Mutating a nanobody against an FeS cluster biogenesis domain-containing protein

We started from a nanobody modelled against an FeS cluster biogenesis domain-containing protein. All structures and binding effects here were computed rather than measured, and may be mistaken.

The target: MNIRITDEAKAAIHRLEREDKKVIRIRGTMTNSCSIFVDVDLIWDTYNADDVVYEDEHLIVQMDSFTKDYTGDTLKLDYKTTGFSITTPSETLVYGLSIKK

The starting nanobody: QVQLVESGGGLVQPGGSLRLSCAASGSILIPVGRGWYRQAPGKQRELVAHIFLSGMKIYADSVKGRFTISRDNAKNTVYLQMNSLKPEDTAVYYCNEEQRDFRGPSGGSGKRYDSWGQGTQVTVSS

In silico complex, binder last:
């Protein structure tokens, strides 16, 4: 898994009033009522060593195996005036996110 | 609006094989995933197999190991190879395509659109 977290995204995360070492999850949630659909969002999370896809001094980013399979090998987490965005080389998965509790 | 055309259904003996095709045309929205669903008389429509844009595949437990979903991007067509067919596989098989419009003010995963084909009958009987 290759994940790039832009300087803009790191800065936006750092500005949030939380503990110094922050743990977030990129979460894929599959719904299966009428048809298959996967929603991708960002949530605050507790550490799970098995799911770590990125770590630096102040930030851990986590994904479960389903979400890694859904997104593919390469992700970018970015921050724009609209909020956080998650993209792959082939598509935008989601934009305009805040980090949910 | 995307148009989905299923083909390849028919009558087959137990243990036999069929290959379903789902060709898509007319859409300018970005496809996110395409799948096969089936509905037998008196039952709810159920997922059979789905392939996401990333290439990830999921299958219903009842068909794992017997059915294989695949995609040909050049033909904009998704296939369902059905092997070792059983009488309980008898159903109308529908193709579904999910598309998204990311140009909404709401953010998130974008606005979701589902398109369905007309269905193709698969009958497994001696």
């Amino acid at each position: 898994m290759n994940i790039r977290i832009t300087d803009e995204a790191k800065a936006a995360i750092h500005r949030l009033e939380r503990e110094d070492k922050k743990v977030i999850r990129i979460r894929g949630t599959m719904t299966n009522s009428c048809s298959i659909f996967v929603d991708v969002d960002l949530i605050w999370d507790t550490y799970n060593a098995d799911d770590v896809v990125y770590e630096d001094e102040h930030l851990i980013v986590q994904m479960d195996s389903f979400t890694k399979d859904y997104t593919g090998d390469t992700l970018k987490l970015d921050y724009k005036t609209t909020g956080f965005s998650i993209t792959t080389p082939s598509e935008t998965l989601v934009y305009g996110l805040s980090i949910k509790k | 609006q995307v148009q989905l055309v299923e083909s390849g259904g028919g009558l087959v003996q137990p243990g036999g094989s069929l290959r379903l095709s789902c060709a898509a045309s007319g859409s300018i929205l970005i496809p996110v995933g395409r799948g096969w669903y089936r509905q037998a008389p008196g039952k709810q429509r159920e997922l059979v197999a789905h392939i996401f844009l990333s290439g990830m595949k999921i299958y219903a437990d009842s068909v794992k190991g017997r059915f294989t979903i695949s995609r040909d991007n050049a033909k904009n067509t998704v296939y369902l190879q059905m092997n070792s067919l059983k009488p309980e596989d008898t159903a109308v098989y529908y193709c579904n395509e999910e598309q998204r419009d990311f140009r909404g003010p709401s953010g998130g995963s974008g606005k979701r659109y589902d398109s369905w084909g007309q269905g193709t009958q698969v009958t497994v009987s001696s």

Numbering runs sequentially along each chain, without an antibody scheme. The binder's framework residues Y37 and L47 met the target's loop at S35 and I36. CDR2 lay against target I36, V38 and the helix carrying F66, D69 and Y70, while CDR3 reached across target F37 to the strand running from T92 to Y95. Every mutation was in the binder, and each step was compared with the parent sequence, the best design up to that point.

We began in CDR3 with E98V, G107L and G108V, which left an equally good predicted binder. V98 lay against target F37 as the glutamate had, L107 still only grazed target Y95, and V108 kept the backbone hydrogen bond to it. With so little changed, the parent stayed.

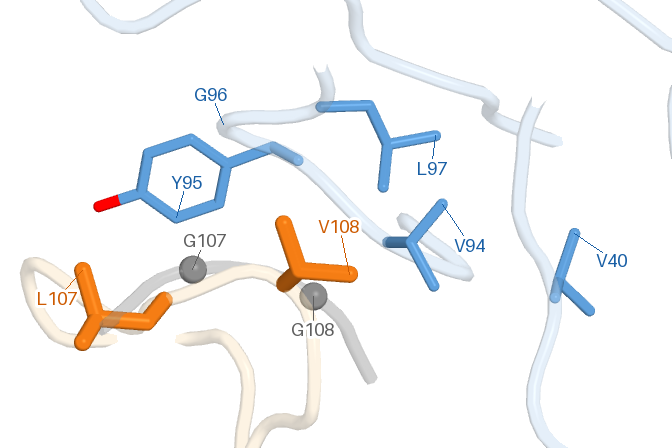
G108V and G107L near target V94, Y95 and G96, with old side chains gray, new ones orange and target residues blue. Dashes in these pictures mark polar contacts in a single prediction; only those that persist from model to model count as bonds in the text.

The I58L, G104E and G108R variant was expected to bind less tightly than the parent. I58 in CDR2 had touched target I36, and both glycines had made backbone bonds to target Y95. Long, charged side chains may have disturbed that loop, but the variant could not be placed reliably.

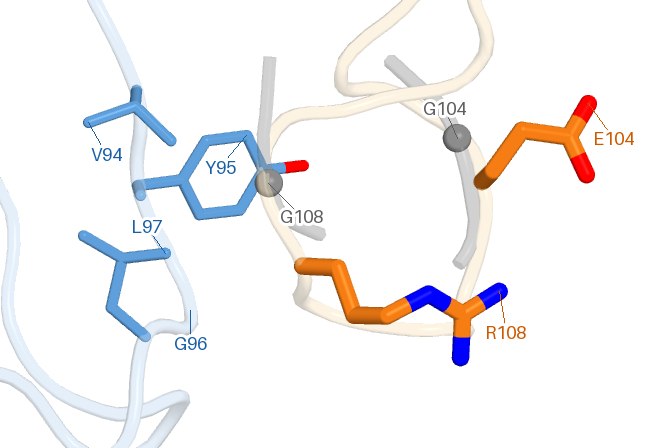
G108R and G104E near target V94, Y95 and G96.

F52L, G104P and D114G brought a predicted loss of affinity. F52 in CDR2 had covered target I36, V38 and Y70, and D114 in CDR3 had bonded to target S35. Leucine offers less surface, and proline lacks a backbone NH. Either might matter, though no trustworthy pose emerged.

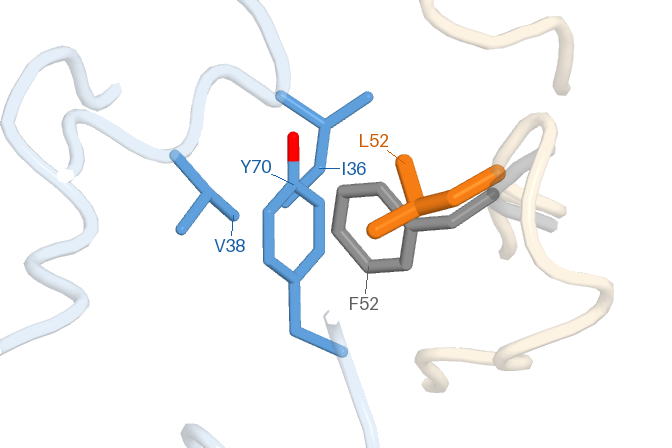
F52L beside target I36, V38 and Y70.

F102Q with S109A, both in CDR3, left a weaker predicted binder. The F102 ring had rested on target T92, L93 and Y95, whereas S109 only skimmed the surface. The new arrangement was uncertain, but polar glutamine is plausibly a poor substitute for that ring.

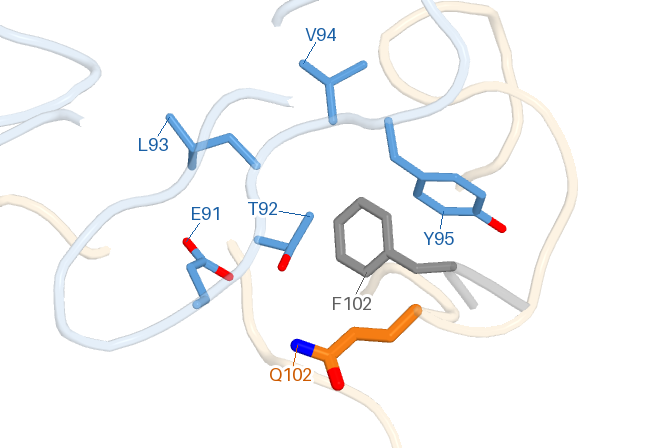
F102Q beside target T92, L93 and Y95.

The F102Y and G104D variant was expected to bind about as well as the parent. Y102 kept its packing and backbone bond at target Y95 and bonded to the backbone of target L93, while D104 lost steady contact. Tyrosine seemed acceptable, though a gain and a loss may have cancelled. We kept the parent.

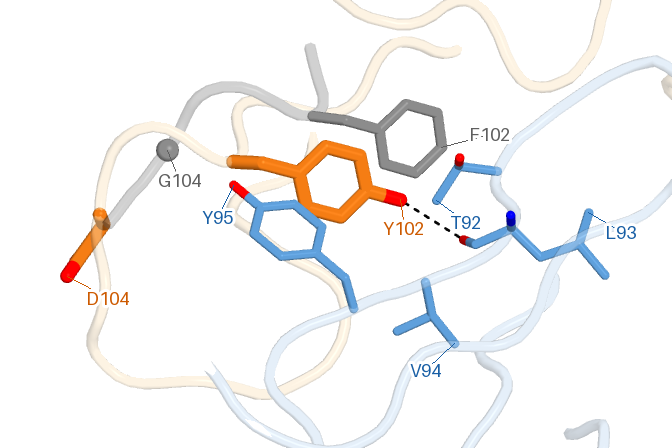
F102Y and G104D near target L93, V94 and Y95.

With N96Y, G108T and S109R in CDR3, predicted affinity fell. N96 and S109 had been at the fringe of the contact, and G108 had paired with the backbone of target Y95. All three grew, so crowding was possible, but there was no dependable model to check.

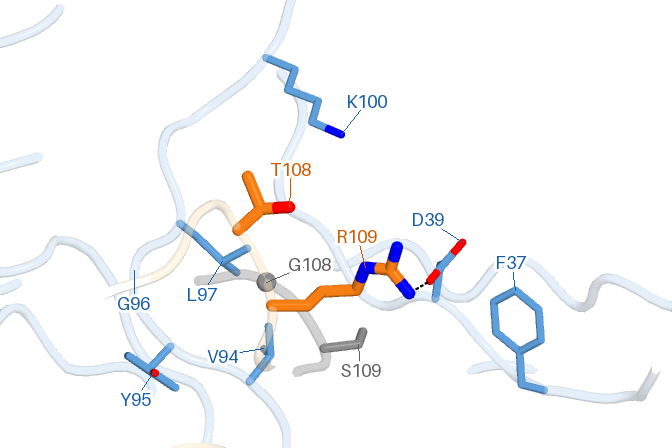
S109R and G108T near target F37, D39 and Y95.

F52M with E98I also gave a weaker predicted binder. Flexible methionine may fill the patch at target I36, V38 and Y70 less well than a flat ring. However, the neighbour of target F37 changed too, and the pose was unresolved.

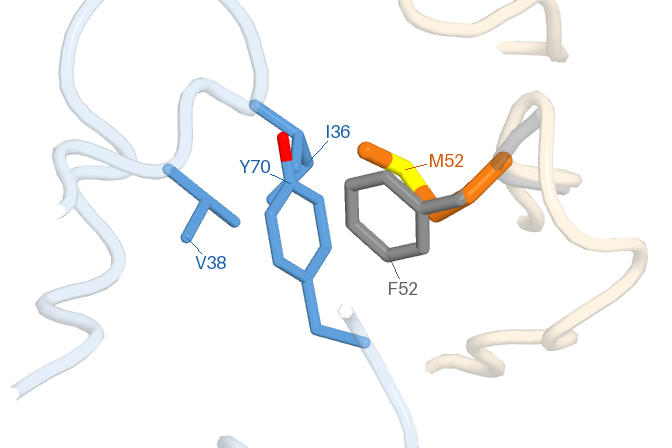
F52M beside target I36, V38 and Y70, with the variant laid onto the earlier design's pose.

The S54I, F102L and R112S variant was expected to bind less tightly. It gave up a CDR2 hydroxyl that had bonded to the backbone of target D69 and Y70, the ring beside target Y95, and a long CDR3 side chain over target F37. No convincing complex was found to separate these losses.

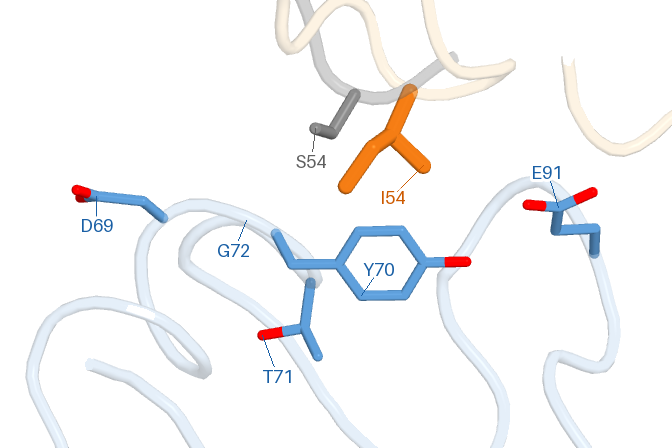
S54I beside target D69, Y70 and T71.

L53R with G107K produced a predicted gain in affinity. In CDR2, R53 lay against target E91 as the leucine had, now placing a positive charge near that acid. In CDR3, K107 reached target G96, where glycine had merely brushed target Y95. Either could have helped, and both entered the parent sequence.

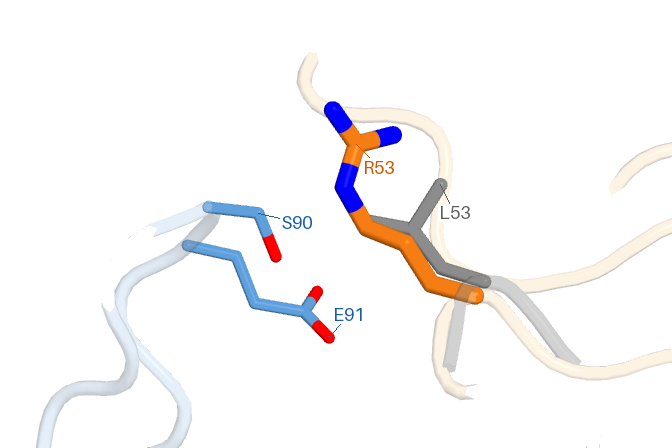
L53R beside target S90 and E91.

M56F, P105G and D114S left a stronger predicted binder, and all were carried forward. F56 set a rigid CDR2 ring against target F66 and D69, though it lost target Y70. G105 made no lasting contact, and S114 kept the bond to target S35 without a charge. Elsewhere, binder E98 bonded to target S35, R100 to target Y70, and F102 met target V94, suggesting that CDR3 had resettled.

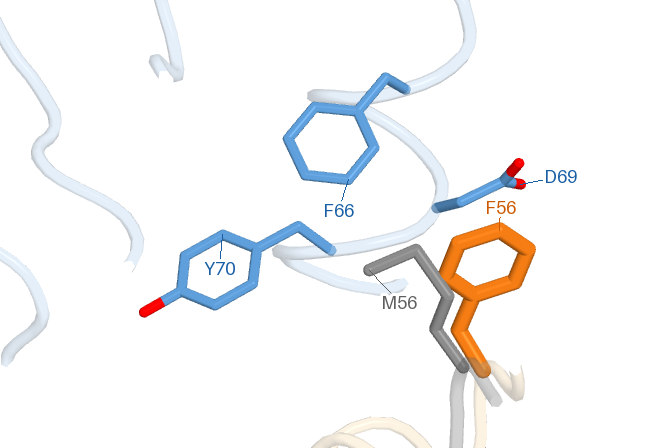
M56F beside target F66, D69 and Y70.

The F102S, G108N and R112K variant was expected to bind far less tightly than this parent. S102 let go of the target strand, and N108 lost the backbone pairing with target Y95. Binder S109 also lost its hold on target F37, D39 and V40. A new salt bridge from K112 to target D39 apparently could not compensate.

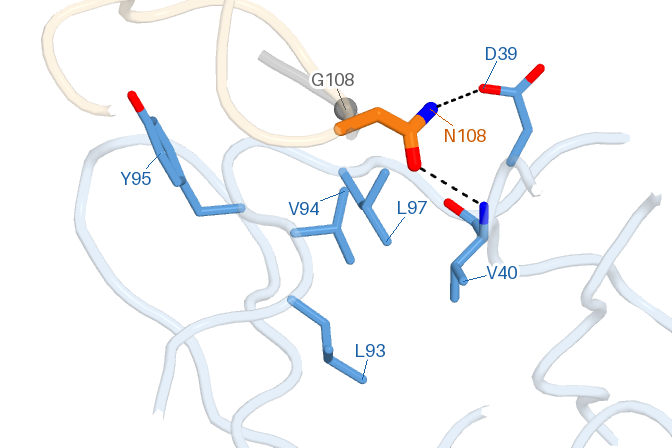
G108N near target L93, V94 and Y95.

V32Y, R100L and S109F caused a large predicted loss. Y32 in CDR1 gained packing and hydrogen bonds around target V38 and Y70. But L100 gave up the arginine's bond to target Y70, salt bridge to E91 and contact with L93, while F109 lay on target D39 and V40 without serine's hydrogen bonds. Those polar links probably mattered more than the added bulk.

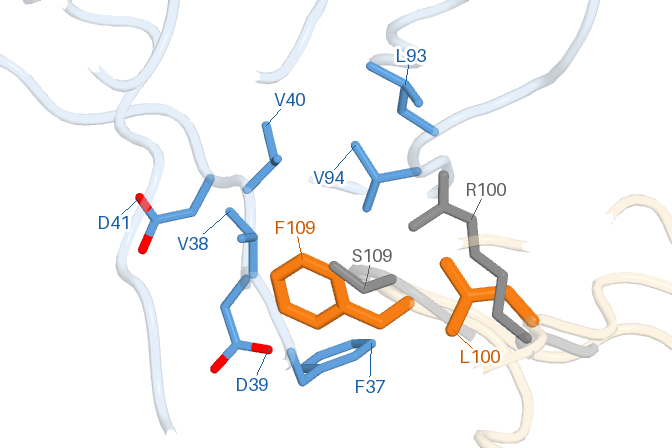
S109F and R100L near target F37, D39 and V40.

R34M, E98V and Q99Y made a stronger predicted binder and became the parent sequence. V98 traded a bond to target S35 for nonpolar contact with target F37, which Y99 only grazed, and CDR1 position 34 still had no steady contact. Binder R53, N96 and R112 gained polar links to target S90, S35 and D39 respectively, while binder Y37 and W116 slipped off target S35. E98V had also appeared in our opening tie, so we could not credit it alone.

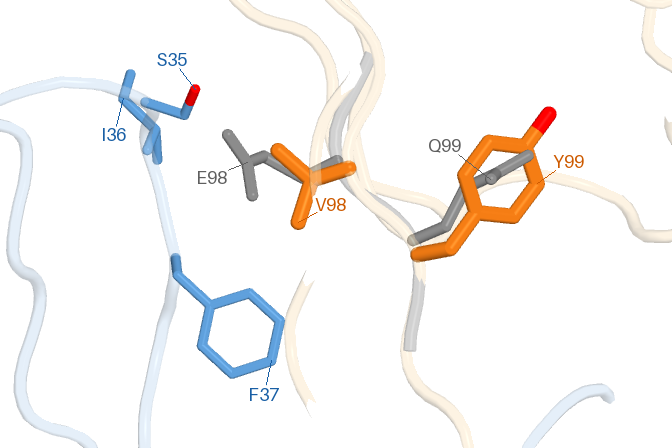
E98V and Q99Y near target S35, I36 and F37.

The F52H, F56S and Y99M variant was expected to bind much less tightly. Position 99 had been peripheral, but the CDR2 phenylalanines had covered target I36, V38, F66 and Y70. Making both polar likely weakened that hydrophobic cover, although the pose could not be established.

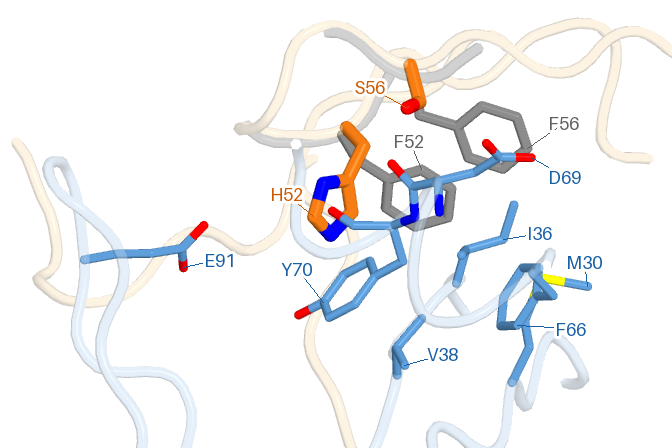
F52H and F56S near target I36, F66 and Y70, with the variant laid onto the earlier design's pose.

S54N, S109I and R112V lowered predicted affinity. N54 bonded to the backbone of target Y70 but no longer D69. I109 swapped hydrogen bonds to target D39 and V40 for packing, and V112 kept target F37 but lost the bond to T31 and salt bridge to D39. Binder R100 shifted from target Y70 toward T92 and L93. Depriving target D39 of both polar partners was a plausible cost.

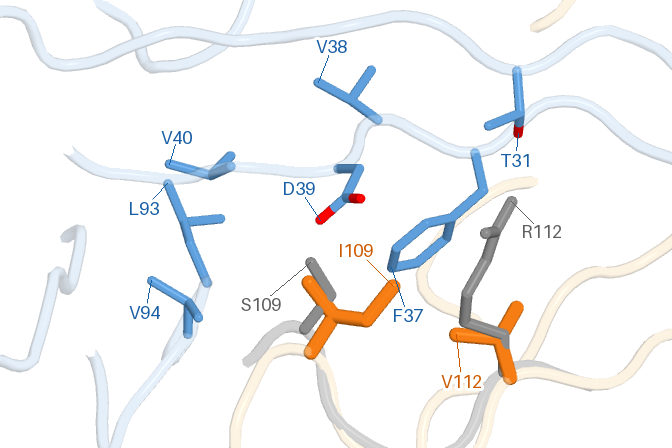
S109I and R112V near target T31, F37 and D39.

F52I, I58R and F102L left a far weaker predicted binder. Two interface rings disappeared, and a charge replaced the isoleucine against target M30 and I36. Each change could suit these nonpolar surfaces poorly, but the modelling settled on no credible placement.

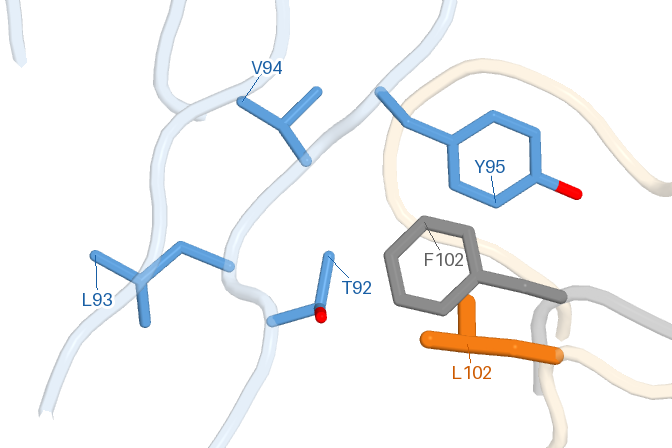
F102L beside target T92, V94 and Y95.

The R53Y and S106V variant was expected to bind far less tightly. Y53 lost the arginine's bond to the backbone of target S90 and its contact with E91, and binder R100 came off target L93. CDR3 position 106 only skirted target Y95 before and after, so the arginine was the likelier loss, though it was not tested alone.

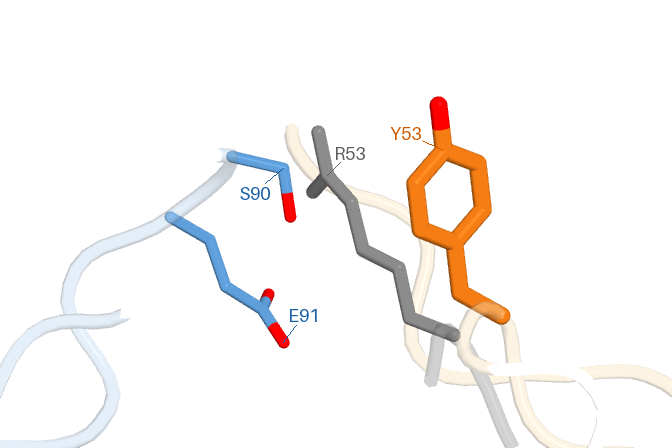
R53Y beside target S90 and E91.

F102L with R112Y gave a predicted drop in affinity. L102 still touched target T92 and Y95, and made a backbone bond to the latter, but missed V94. Y112 stayed on target F37 and bonded to the backbone of V38, yet gave up T31 and the salt bridge to D39. The smaller surface and missing charge may both have contributed.

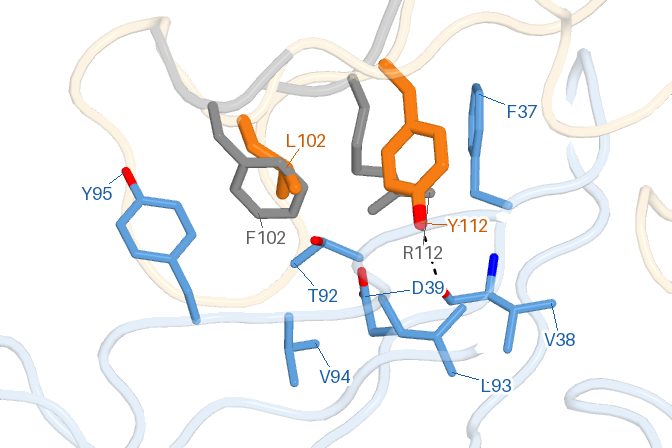
F102L and R112Y near target F37, D39, V94 and Y95.

The best design overall therefore carried R34M, L53R, M56F, E98V, Q99Y, P105G, G107K and D114S. It had a confidently modelled interface and was predicted to bind far better than the start.

Its sequence: QVQLVESGGGLVQPGGSLRLSCAASGSILIPVGMGWYRQAPGKQRELVAHIFRSGFKIYADSVKGRFTISRDNAKNTVYLQMNSLKPEDTAVYYCNEVYRDFRGGSKGSGKRYSSWGQGTQVTVSS

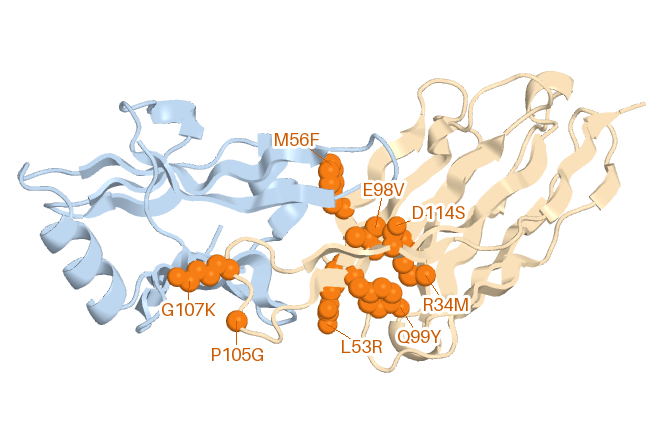
The whole final complex, with the target pale blue, the binder pale orange and side chains that differ from the start as orange spheres.

So what did this target want? Mutations came in groups, so each preference is an inference. The predictions favored nonpolar cover for target M30, I36, V38 and the helix, supplied by binder F52, F56 and I58, with V98 on target F37 and an aromatic ring at binder 102 against the strand ending in Y95.

Around that core, they favored binder arginines at 53 and 100 near target E91, and at 112 near target D39. Small hydrogen-bonding serines suited binder 54, 109 and 114, facing the target's helix backbone, D39 and S35 respectively. The backbone pairing of binder 108 with target Y95 seemed worth preserving, and valine allowed it as glycine did. The predictions argued against removing the rings at 52 and 102, putting charge at 58, or exchanging those arginines and serines for hydrophobic bulk.